A leucine set among the acidic residues of a loop marked this site on the target, a DUF3303 domain-containing protein from the Terrabacteria group. The binder was a 122-residue nanobody, numbered sequentially rather than by an antibody scheme.

Target sequence: MATYLVVHTPREEDGDEARPSSRVRALAERHGGEEARPRWIRAWSPDLHDERIFSLWEAVNADEILKTIASFGFLDTMDAHPVNVREWGPSDVLAVDPE

Starting nanobody: QVQLVESGGALVQPGGSLRLSCAASGFSISDNFMRWYRQAPGKEREWVATIDGRNGDTAYEDSVKGRFTISRDDARNTVYLQMNSLKPEDTAVYYCAKAERIFGRKWEITSWGQGTQVTVSS

Co-folded model of the target and the binder:
């Protein structure tokens, strides 16, 4: 299993939906659990002037994520670019023995 | 319960001004994107303006830019649309909306108000 940061970029047209999307709820129910394959972990929406969305996934490969996103219709209005990432933070840095 | 209640719609002359209000309950506008839409007779509902409740950033549809101003009062949990230099083309039912950014689209509207009628006499 690998960790992916997915960058979702809307196509040039401004698209709105008049009611909440049941597809996002279905994605959360089917792919949000710890045992899901692929697993959707989290997403972020930037400020008003950045129309991208960022999501964090755990998956065997990028194609697994893209197939899932496509099956829920999310590629109809946005492009998605999965990036395989290696997570690290302050605790990882501090755990390294200084010379 | 999430509720949005618009008010302030009226009949005005071309060139006139009007301020619409959207009183929100059941959530904080300071945590959310809030948007105004309008629907003219026989047309689809179209986006007018957006405010990011977290930082006050705004955006406007081109045809209203410079004439309309979206704003908010966090203490009253109310969003406003100040409309100046009104034109007959601005005649529509105006709707307040609570919005989110999610997968598969730029905006998802999670709640709508009932609308308020604005009529600009030609």
């Amino acid at each position: 299993m690998a960790t992916y940061l997915v960058v979702h970029t809307p196509r040039e047209e401004d698209g709105d939906e008049a009611r909440p999307s049941s597809r996002v709820r279905a994605l959360a129910e089917r792919h949000g659990g710890e045992e899901a394959r692929p697993r959707w972990i989290r997403a972020w929406s930037p400020d008003l002037h950045d129309e991208r969305i960022f999501s964090l996934w755990e998956a065997v490969n990028a194609d697994e994520i893209l197939k899932t996103i496509a099956s829920f219709g999310f590629l109809d209005t946005m492009d998605a670019h999965p990036v395989n990432v290696r997570e690290w933070g302050p605790s990882d840095v501090l755990a390294v023995d200084p010379e | 319960q999430v509720q949005l209640v618009e008010s302030g719609g009226a009949l005005v002359q071309p060139g006139g001004s009007l301020r619409l209000s959207c009183a929100a309950s059941g959530f904080s506008i300071s945590d959310n994107f809030m948007r105004w839409y309008r629907q003219a007779p026989g047309k689809e509902r179209e986006w007018v303006a957006t405010i990011d409740g977290r930082n006050g950033d705004t955006a406007y549809e081109d045809s209203v830019k410079g004439r309309f101003t979206i704003s908010r009062d966090d203490a009253r949990n109310t969003v406003y649309l100040q409309m100046n230099s009104l034109k007959p083309e601005d005649t529509a039912v105006y709707y307040c909306a609570k919005a989110e950014r999610i997968f598969g689209r730029k905006w998802e509207i999670t709640s709508w108000g009932q609308g308020t009628q604005v009529t600009v006499s030609s």

Every structure and every effect on binding was computed, not measured. At the start, that leucine, target Leu48, lay against residues from all three of the binder's CDR loops. Binder Phe103 occupied a largely hydrophobic pocket nearby, while basic binder side chains paired with target Asp16, Glu17 and Glu51. Each mutant was compared with the baseline, the best design up to that point.

Arg101Tyr replaced a CDR3 arginine that rested on target Ser45 and Leu48 and hydrogen-bonded to the backbone of Leu48 and Asp50. Against the baseline, its predicted binding was judged worse. The model could not place the mutant reliably. A tyrosine probably could not reproduce the hydrogen bonds that a flexible, guanidinium-tipped side chain offered this loop.

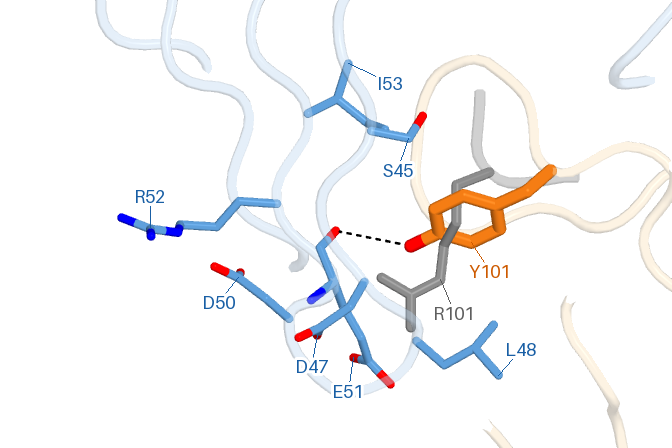
Arg101Tyr beside target Ser45, Leu48 and Asp50, with the old side chain gray, the new one orange and target residues blue. Dashes in these pictures mark polar contacts in a single prediction; the text counts only contacts that most of the models share.

Asp52Pro altered a CDR2 residue that only grazed target Asp47 and Leu48. With it applied, binding was expected to weaken. No dependable complex emerged. Since the aspartate made so little contact, the cost may have come from a change in the shape of CDR2, whose backbone a proline would restrict.

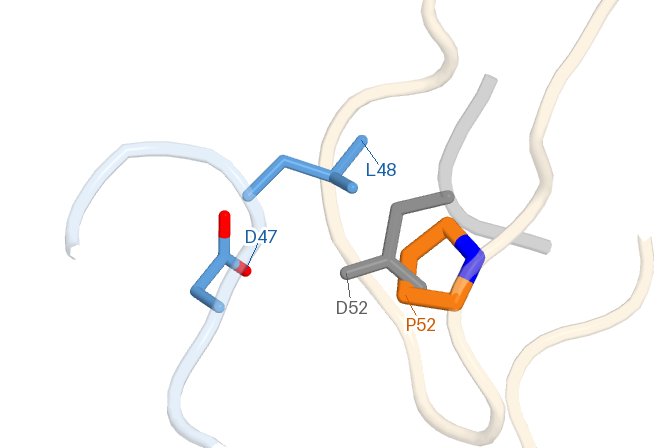
Asp52Pro near target Asp47 and Leu48.

Arg101Leu and Glu108Arg came together in CDR3. Arg101 had held the target's Leu48 loop, and Glu108 had touched target Ser21 and hydrogen-bonded to its backbone. There was reason to expect weaker binding from the pair. The binding geometry was uncertain and the effects could not be separated, although leucine, like tyrosine before it, lacked arginine's array of hydrogen-bond donors.

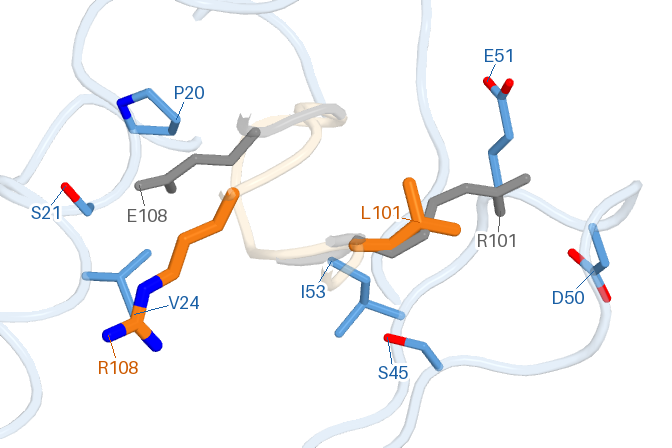
Arg101Leu and Glu108Arg with target Ser21, Ser45 and Asp50.

Phe103Tyr added a hydroxyl to the CDR3 ring enclosed by target His8, Leu27, Trp40, Ala43, Ile53, Ser55 and Phe74. In this binder, the substitution reduced predicted binding. The mutant had no trustworthy placement. The pocket probably offered too little room, or no suitable partner, for a buried polar group.

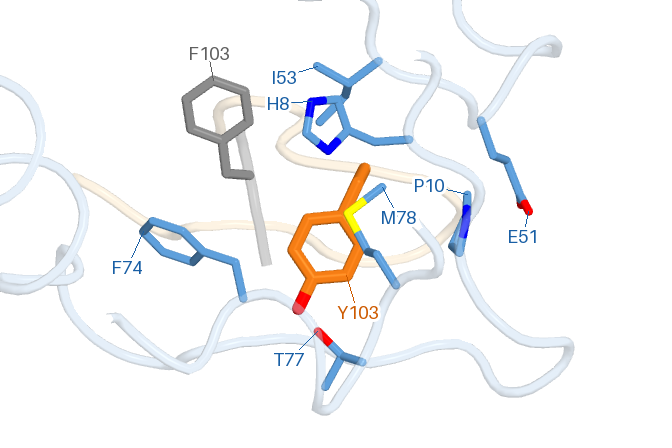
Phe103Tyr laid onto the baseline pose, among target His8, Ile53 and Phe74.

Arg54Tyr changed a CDR2 residue that brushed target Ser45, Pro46 and Asp47. Its computed binding was judged about equivalent, and the baseline stayed. The tyrosine found no lasting contact, and binder Ile109 came away from target Ala18. Position 54 appeared to contribute little in this design.

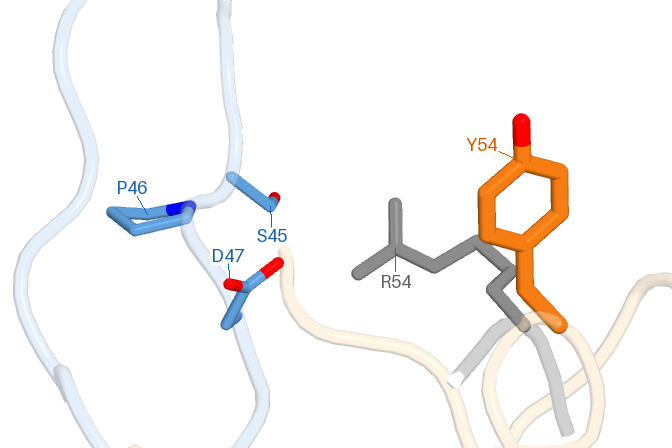
Arg54Tyr beside target Ser45, Pro46 and Asp47.

Ala59Tyr was combined with Gly104Met. The CDR2 alanine had leaned on target Leu48, and the CDR3 glycine's backbone had hydrogen-bonded to target Thr77. With both applied, binding was predicted to weaken greatly. The model settled on no clear arrangement. Both substitutions put bulk where a very small residue met the target, so either could have caused crowding.

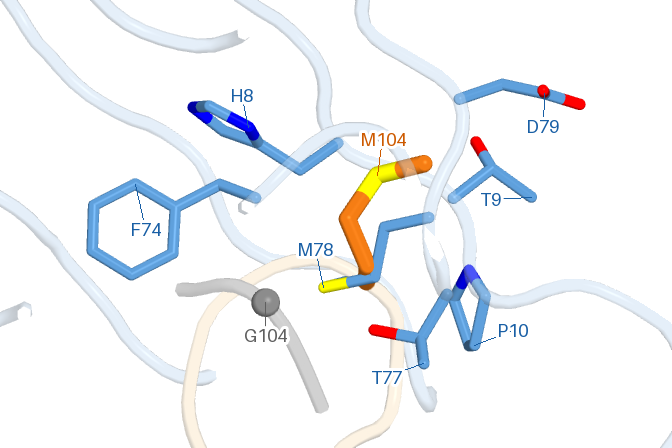
Gly104Met laid onto the baseline pose, near target Phe74, Thr77 and Met78.

Arg35Asn replaced the CDR1 residue that formed a salt bridge with target Asp16. The calculation suggested binding that was neither stronger nor weaker, and the substitution was not kept. Asn35 made no persistent contact. Binder Arg105 moved against Asp16, while binder Lys106, Trp107 and Ile109 lost their contacts with target Pro10, Asp16 and Ala18, respectively. The salt bridge seemed dispensable, perhaps because Arg105 partly compensated.

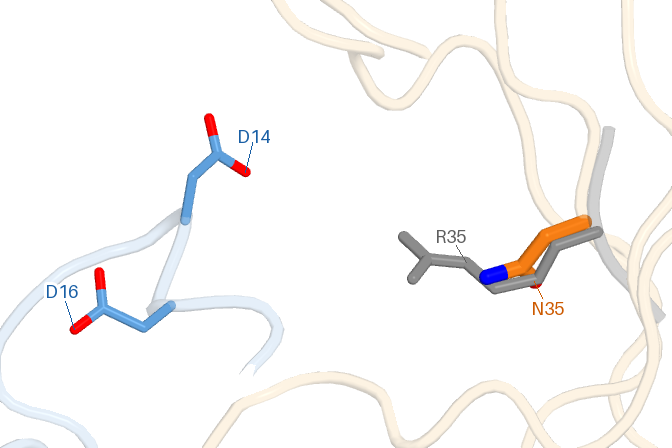
Arg35Asn with target Asp14 and Asp16.

Arg105Lys exchanged a CDR3 arginine that lay along target Glu17 and paired with its charge. Modelled binding was essentially unaltered, so the baseline stood. The lysine only skimmed target Arg19, Ser21, Ile53, Thr77 and Met78, but binder Lys106 gained a salt bridge to target Glu13. One ion pair may have offset the other.

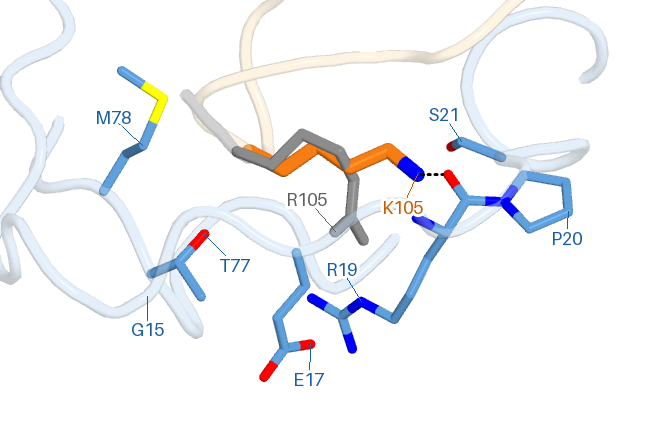
Arg105Lys among target Glu17, Arg19, Ser21 and Met78.

Asp52Met and Gly104Val changed the CDR2 residue bordering target Asp47 and Leu48 and the glycine bonded to target Thr77. Set against the baseline, predicted binding was far worse. No contacts could be assigned with confidence. A branched valine might have strained the backbone at 104, but losing Asp52 could also have mattered.

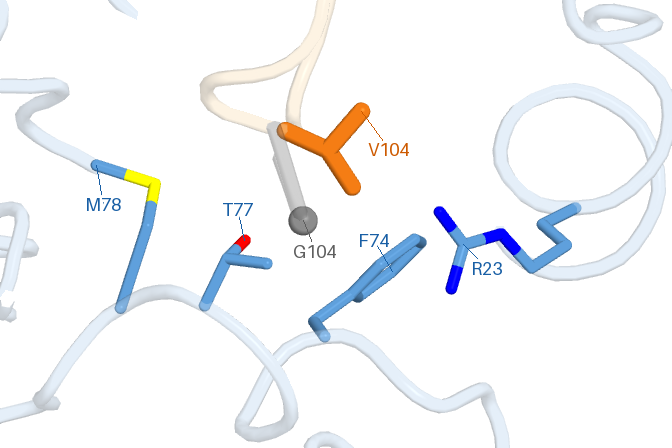
Gly104Val near target Arg23, Phe74, Thr77 and Met78.

Asp52Met was next paired with Asp57Val. Both CDR2 aspartates faced the same target loop, where Asp57 touched Leu48 and His49 and sat close to the like charge of Asp47. With these substitutions, binding was expected to weaken sharply. The complex was poorly defined. Any relief of charge repulsion was apparently outweighed. Every mutant lacking Asp52 had fared badly, though the methionine was never tested alone.

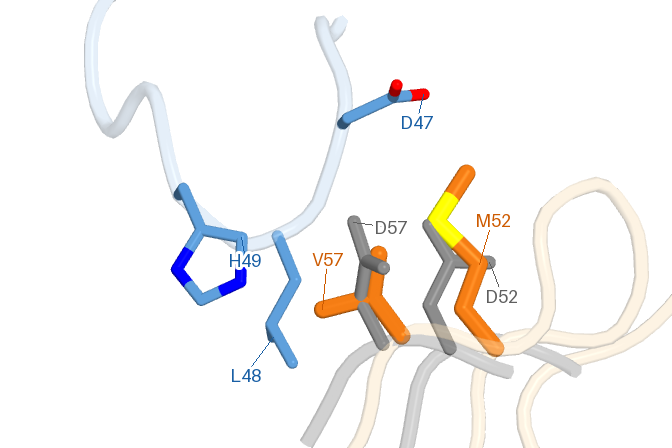
Asp57Val and Asp52Met beside target Asp47, Leu48 and His49.

Thr110Arg changed a CDR3 residue that had no regular contact with the target. There was reason to expect stronger binding, and this mutant became the baseline. Arg110 made no stable contact either. However, binder Lys106 now lay against target Glu13 and formed a salt bridge with it, while binder Ile109 left target Ala18. Added positive charge may have suited the acidic target, or CDR3 may have shifted; no direct contact explained the gain.

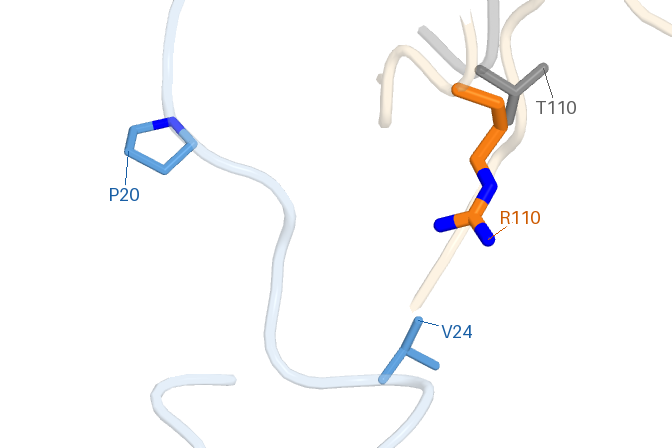
Thr110Arg with target Pro20 and Val24.

Glu108Gln neutralized a binder residue that, in the new baseline, touched target Ser21 and Ser22 and hydrogen-bonded to the Ser22 backbone. It did not appreciably alter predicted binding and was set aside. The glutamine made only glancing contact with target Glu17, Arg19, Pro20 and Ser21, and binder Lys106 lost its hold on target Glu13. Neither the charge at 108 nor that salt bridge appeared essential.

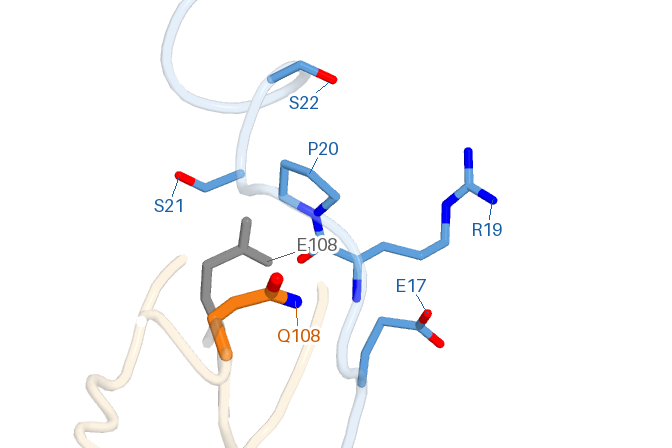
Glu108Gln near target Arg19, Pro20, Ser21 and Ser22.

Phe103Val and Glu108Phe replaced the binder's ring in the Trp40 pocket and its glutamate beside target Ser21 and Ser22. The mutant's computed binding was judged worse than the baseline's. Its position on the target was unresolved. Valine would probably have left much of the pocket empty, though a cost from Phe108 could not be excluded.

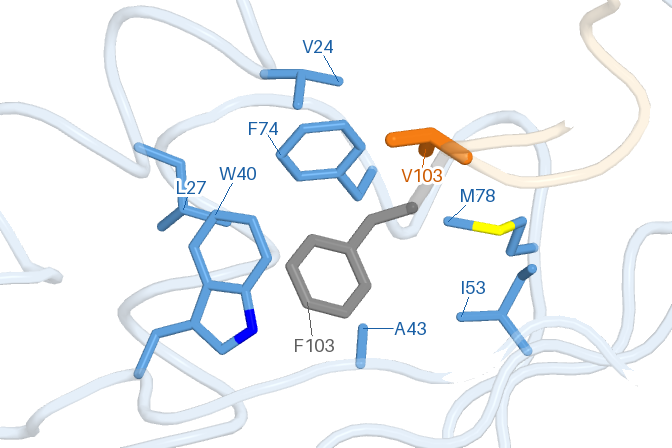
Phe103Val among target Leu27, Trp40, Ile53 and Phe74.

Ile29Leu, at a CDR1 position with no consistent target contact, accompanied Gly104Phe, at the glycine bonded to target Thr77. With both in place, binding was predicted to weaken. Phe104 reached target His8, Leu27, Ile69 and Phe74, but the Thr77 bond disappeared, as did the pairing of binder Lys106 with target Glu13. The new ring touched part of the pocket used by Phe103 and may have disturbed the loop's fit.

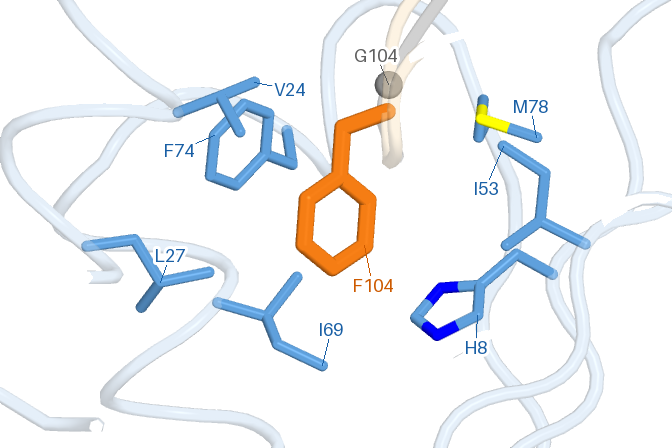
Gly104Phe with target His8, Leu27, Ile69 and Phe74.

Ile102Arg and Lys106Gly were made together in CDR3. Ile102 had lightly touched target Ser22, Val24, Ile53 and Met78. Lys106 had contacted target Pro10 and Asp14 and formed salt bridges with Glu13 and Glu51. The prediction pointed to stronger binding, and both substitutions entered the baseline. Arg102 rested on target Val24, and Gly106 made a backbone-to-backbone hydrogen bond with target Gly15. Elsewhere, binder Phe33 met target Asp47, binder Tyr37 met target Ala18, and binder Asp52 bonded to the target's Leu48 backbone, while binder Asp57 no longer sat close to Asp47. Glycine may have let the loop settle more closely, but this mutant could not apportion the credit.

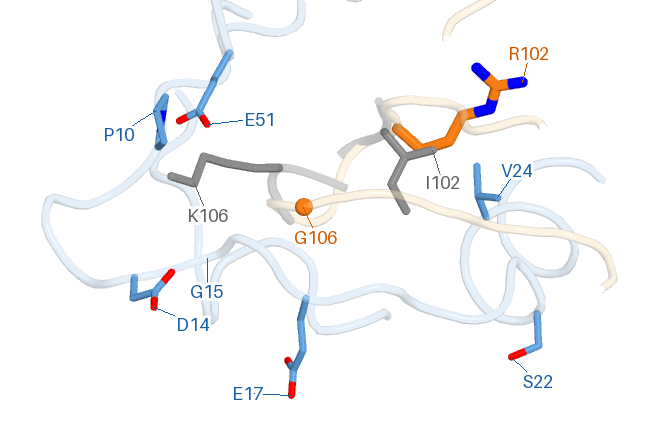
Lys106Gly and Ile102Arg with target Pro10, Gly15, Val24 and Glu51.

Ala59Val and Phe103Gln altered the binder's alanine at the fringe of target Leu48 and His49, and its pocket phenylalanine, which now also touched target Val24. In this binder, the pair greatly reduced predicted binding. No reliable structure of the complex resulted. Burying a polar amide in place of the ring was the likely cost, consistent with the other Phe103 mutants, although Val59 may have added to it.

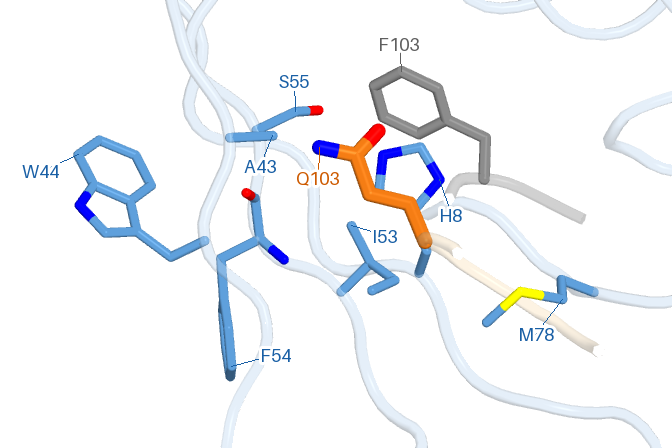
Phe103Gln laid onto the baseline pose, near target His8, Ala43, Ile53 and Ser55.

Arg102Ser shortened the CDR3 side chain lying on target Val24. Its modelled binding was judged better, and it became the baseline. The serine only brushed target Ile53 and Met78. Binder Glu100 gained a hydrogen bond to target Ser45, and binder Arg54 gained one to that residue's backbone. In exchange, binder Arg101 lost its bonds to target Ser45 and Asp50, binder Gly106 lost its bond to target Gly15, and binder Asp57 again approached target Asp47. A small residue may have let its neighbors rearrange favorably, but these mixed changes gave no clear explanation.

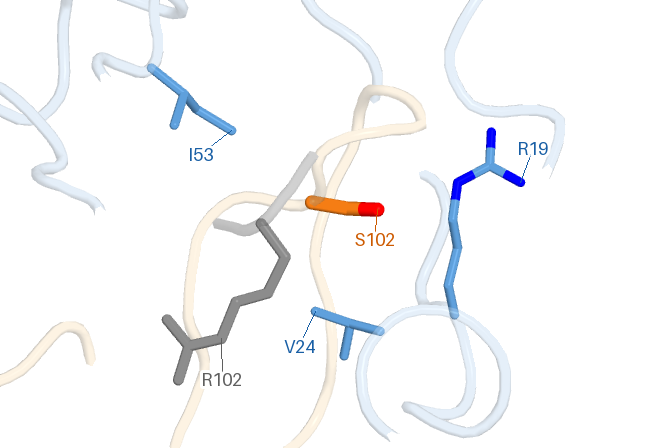
Arg102Ser near target Arg19, Val24 and Ile53.

Gly104Phe was then made alone, at the binder glycine still bonded to target Thr77. With it applied, binding was expected to weaken. The ring now lay against target Arg19, Pro20 and Val24, and binder Arg101 gained contact with target Ser45, but the Thr77 bond was again absent. The added packing apparently could not repay the loss of the backbone fit that glycine allowed.

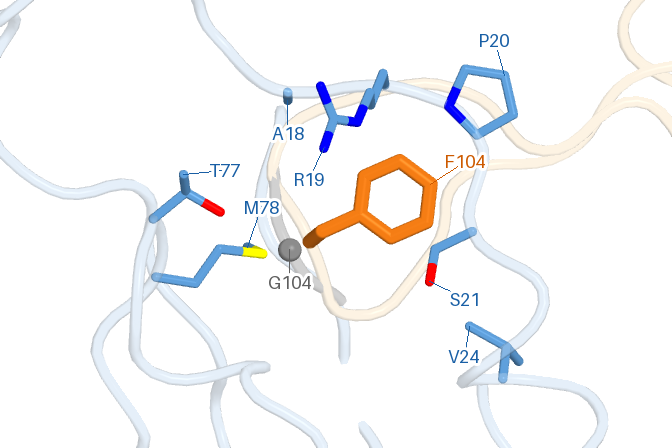
Gly104Phe with target Arg19, Pro20, Val24 and Thr77.

Gly106Arg put a long basic side chain where the CDR3 glycine had grazed target Gly15 and Glu17. There was reason to expect weaker binding, and the glycine was retained. Arg106 bonded to the backbone of target Glu12, touched Glu13 and Asp14, and formed a salt bridge with Glu51. Binder Arg101 gained contact with target Ser45, binder Arg105 swung from target Pro10 and Met78 toward Arg19 and Ser21, and binder Trp107 lost its backbone pairing with Arg19. Displacing its neighbors probably cost more than the arginine's own contacts returned.

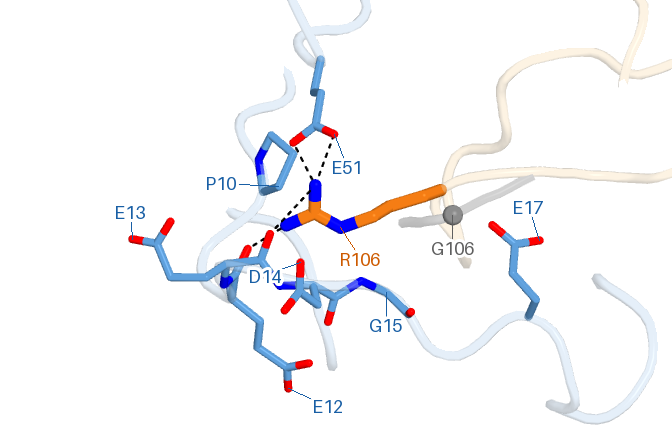
Gly106Arg among target Glu12, Glu13, Asp14 and Glu51.

The best design overall carried Ile102Ser, Lys106Gly and Thr110Arg. Its predicted binding was far better than that of the starting nanobody, and its interface was modelled with confidence.

Final nanobody: QVQLVESGGALVQPGGSLRLSCAASGFSISDNFMRWYRQAPGKEREWVATIDGRNGDTAYEDSVKGRFTISRDDARNTVYLQMNSLKPEDTAVYYCAKAERSFGRGWEIRSWGQGTQVTVSS

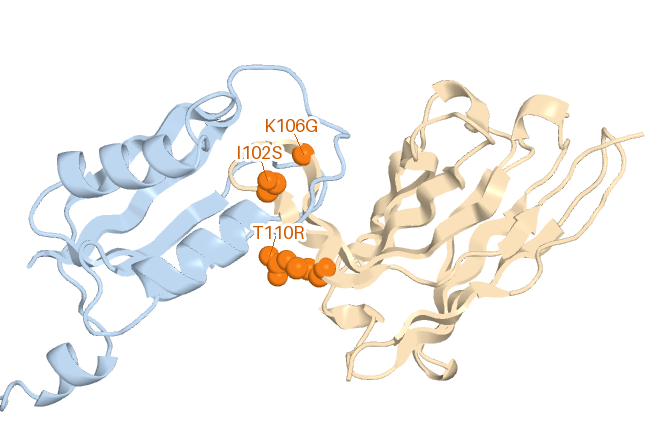
The whole final complex, with the target pale blue, the binder pale orange and the side chains that differ from the start as orange spheres.

For this target, the predictions favored a phenylalanine at binder position 103, filling the pocket lined by target His8, Val24, Leu27, Trp40, Ala43, Ile53, Ser55 and Phe74, followed by a glycine at 104 bonded to target Thr77. At target Leu48, they favored binder Arg101 and Asp52, both hydrogen-bonded to its backbone in the final model, while binder Phe33, Thr50, Asp57 and Trp107 surrounded it. Binder Trp107 and Ile109 also paired backbone to backbone with the target stretch from Glu17 to Arg19.

Around these anchors, the predictions preferred small residues, serine at 102 and glycine at 106, and an arginine at 110 that needed no direct contact. Positions 35, 54, 105 and 108 each tolerated the single substitution tried there. The changes to avoid were a polar or smaller residue at 103, bulk at 104, replacement of Arg101 or Asp52, and a long basic side chain at 106. Although the site was acidic, individual salt bridges were a poor guide to predicted binding, which seemed to depend more on a filled pocket and a closely fitting CDR3 backbone.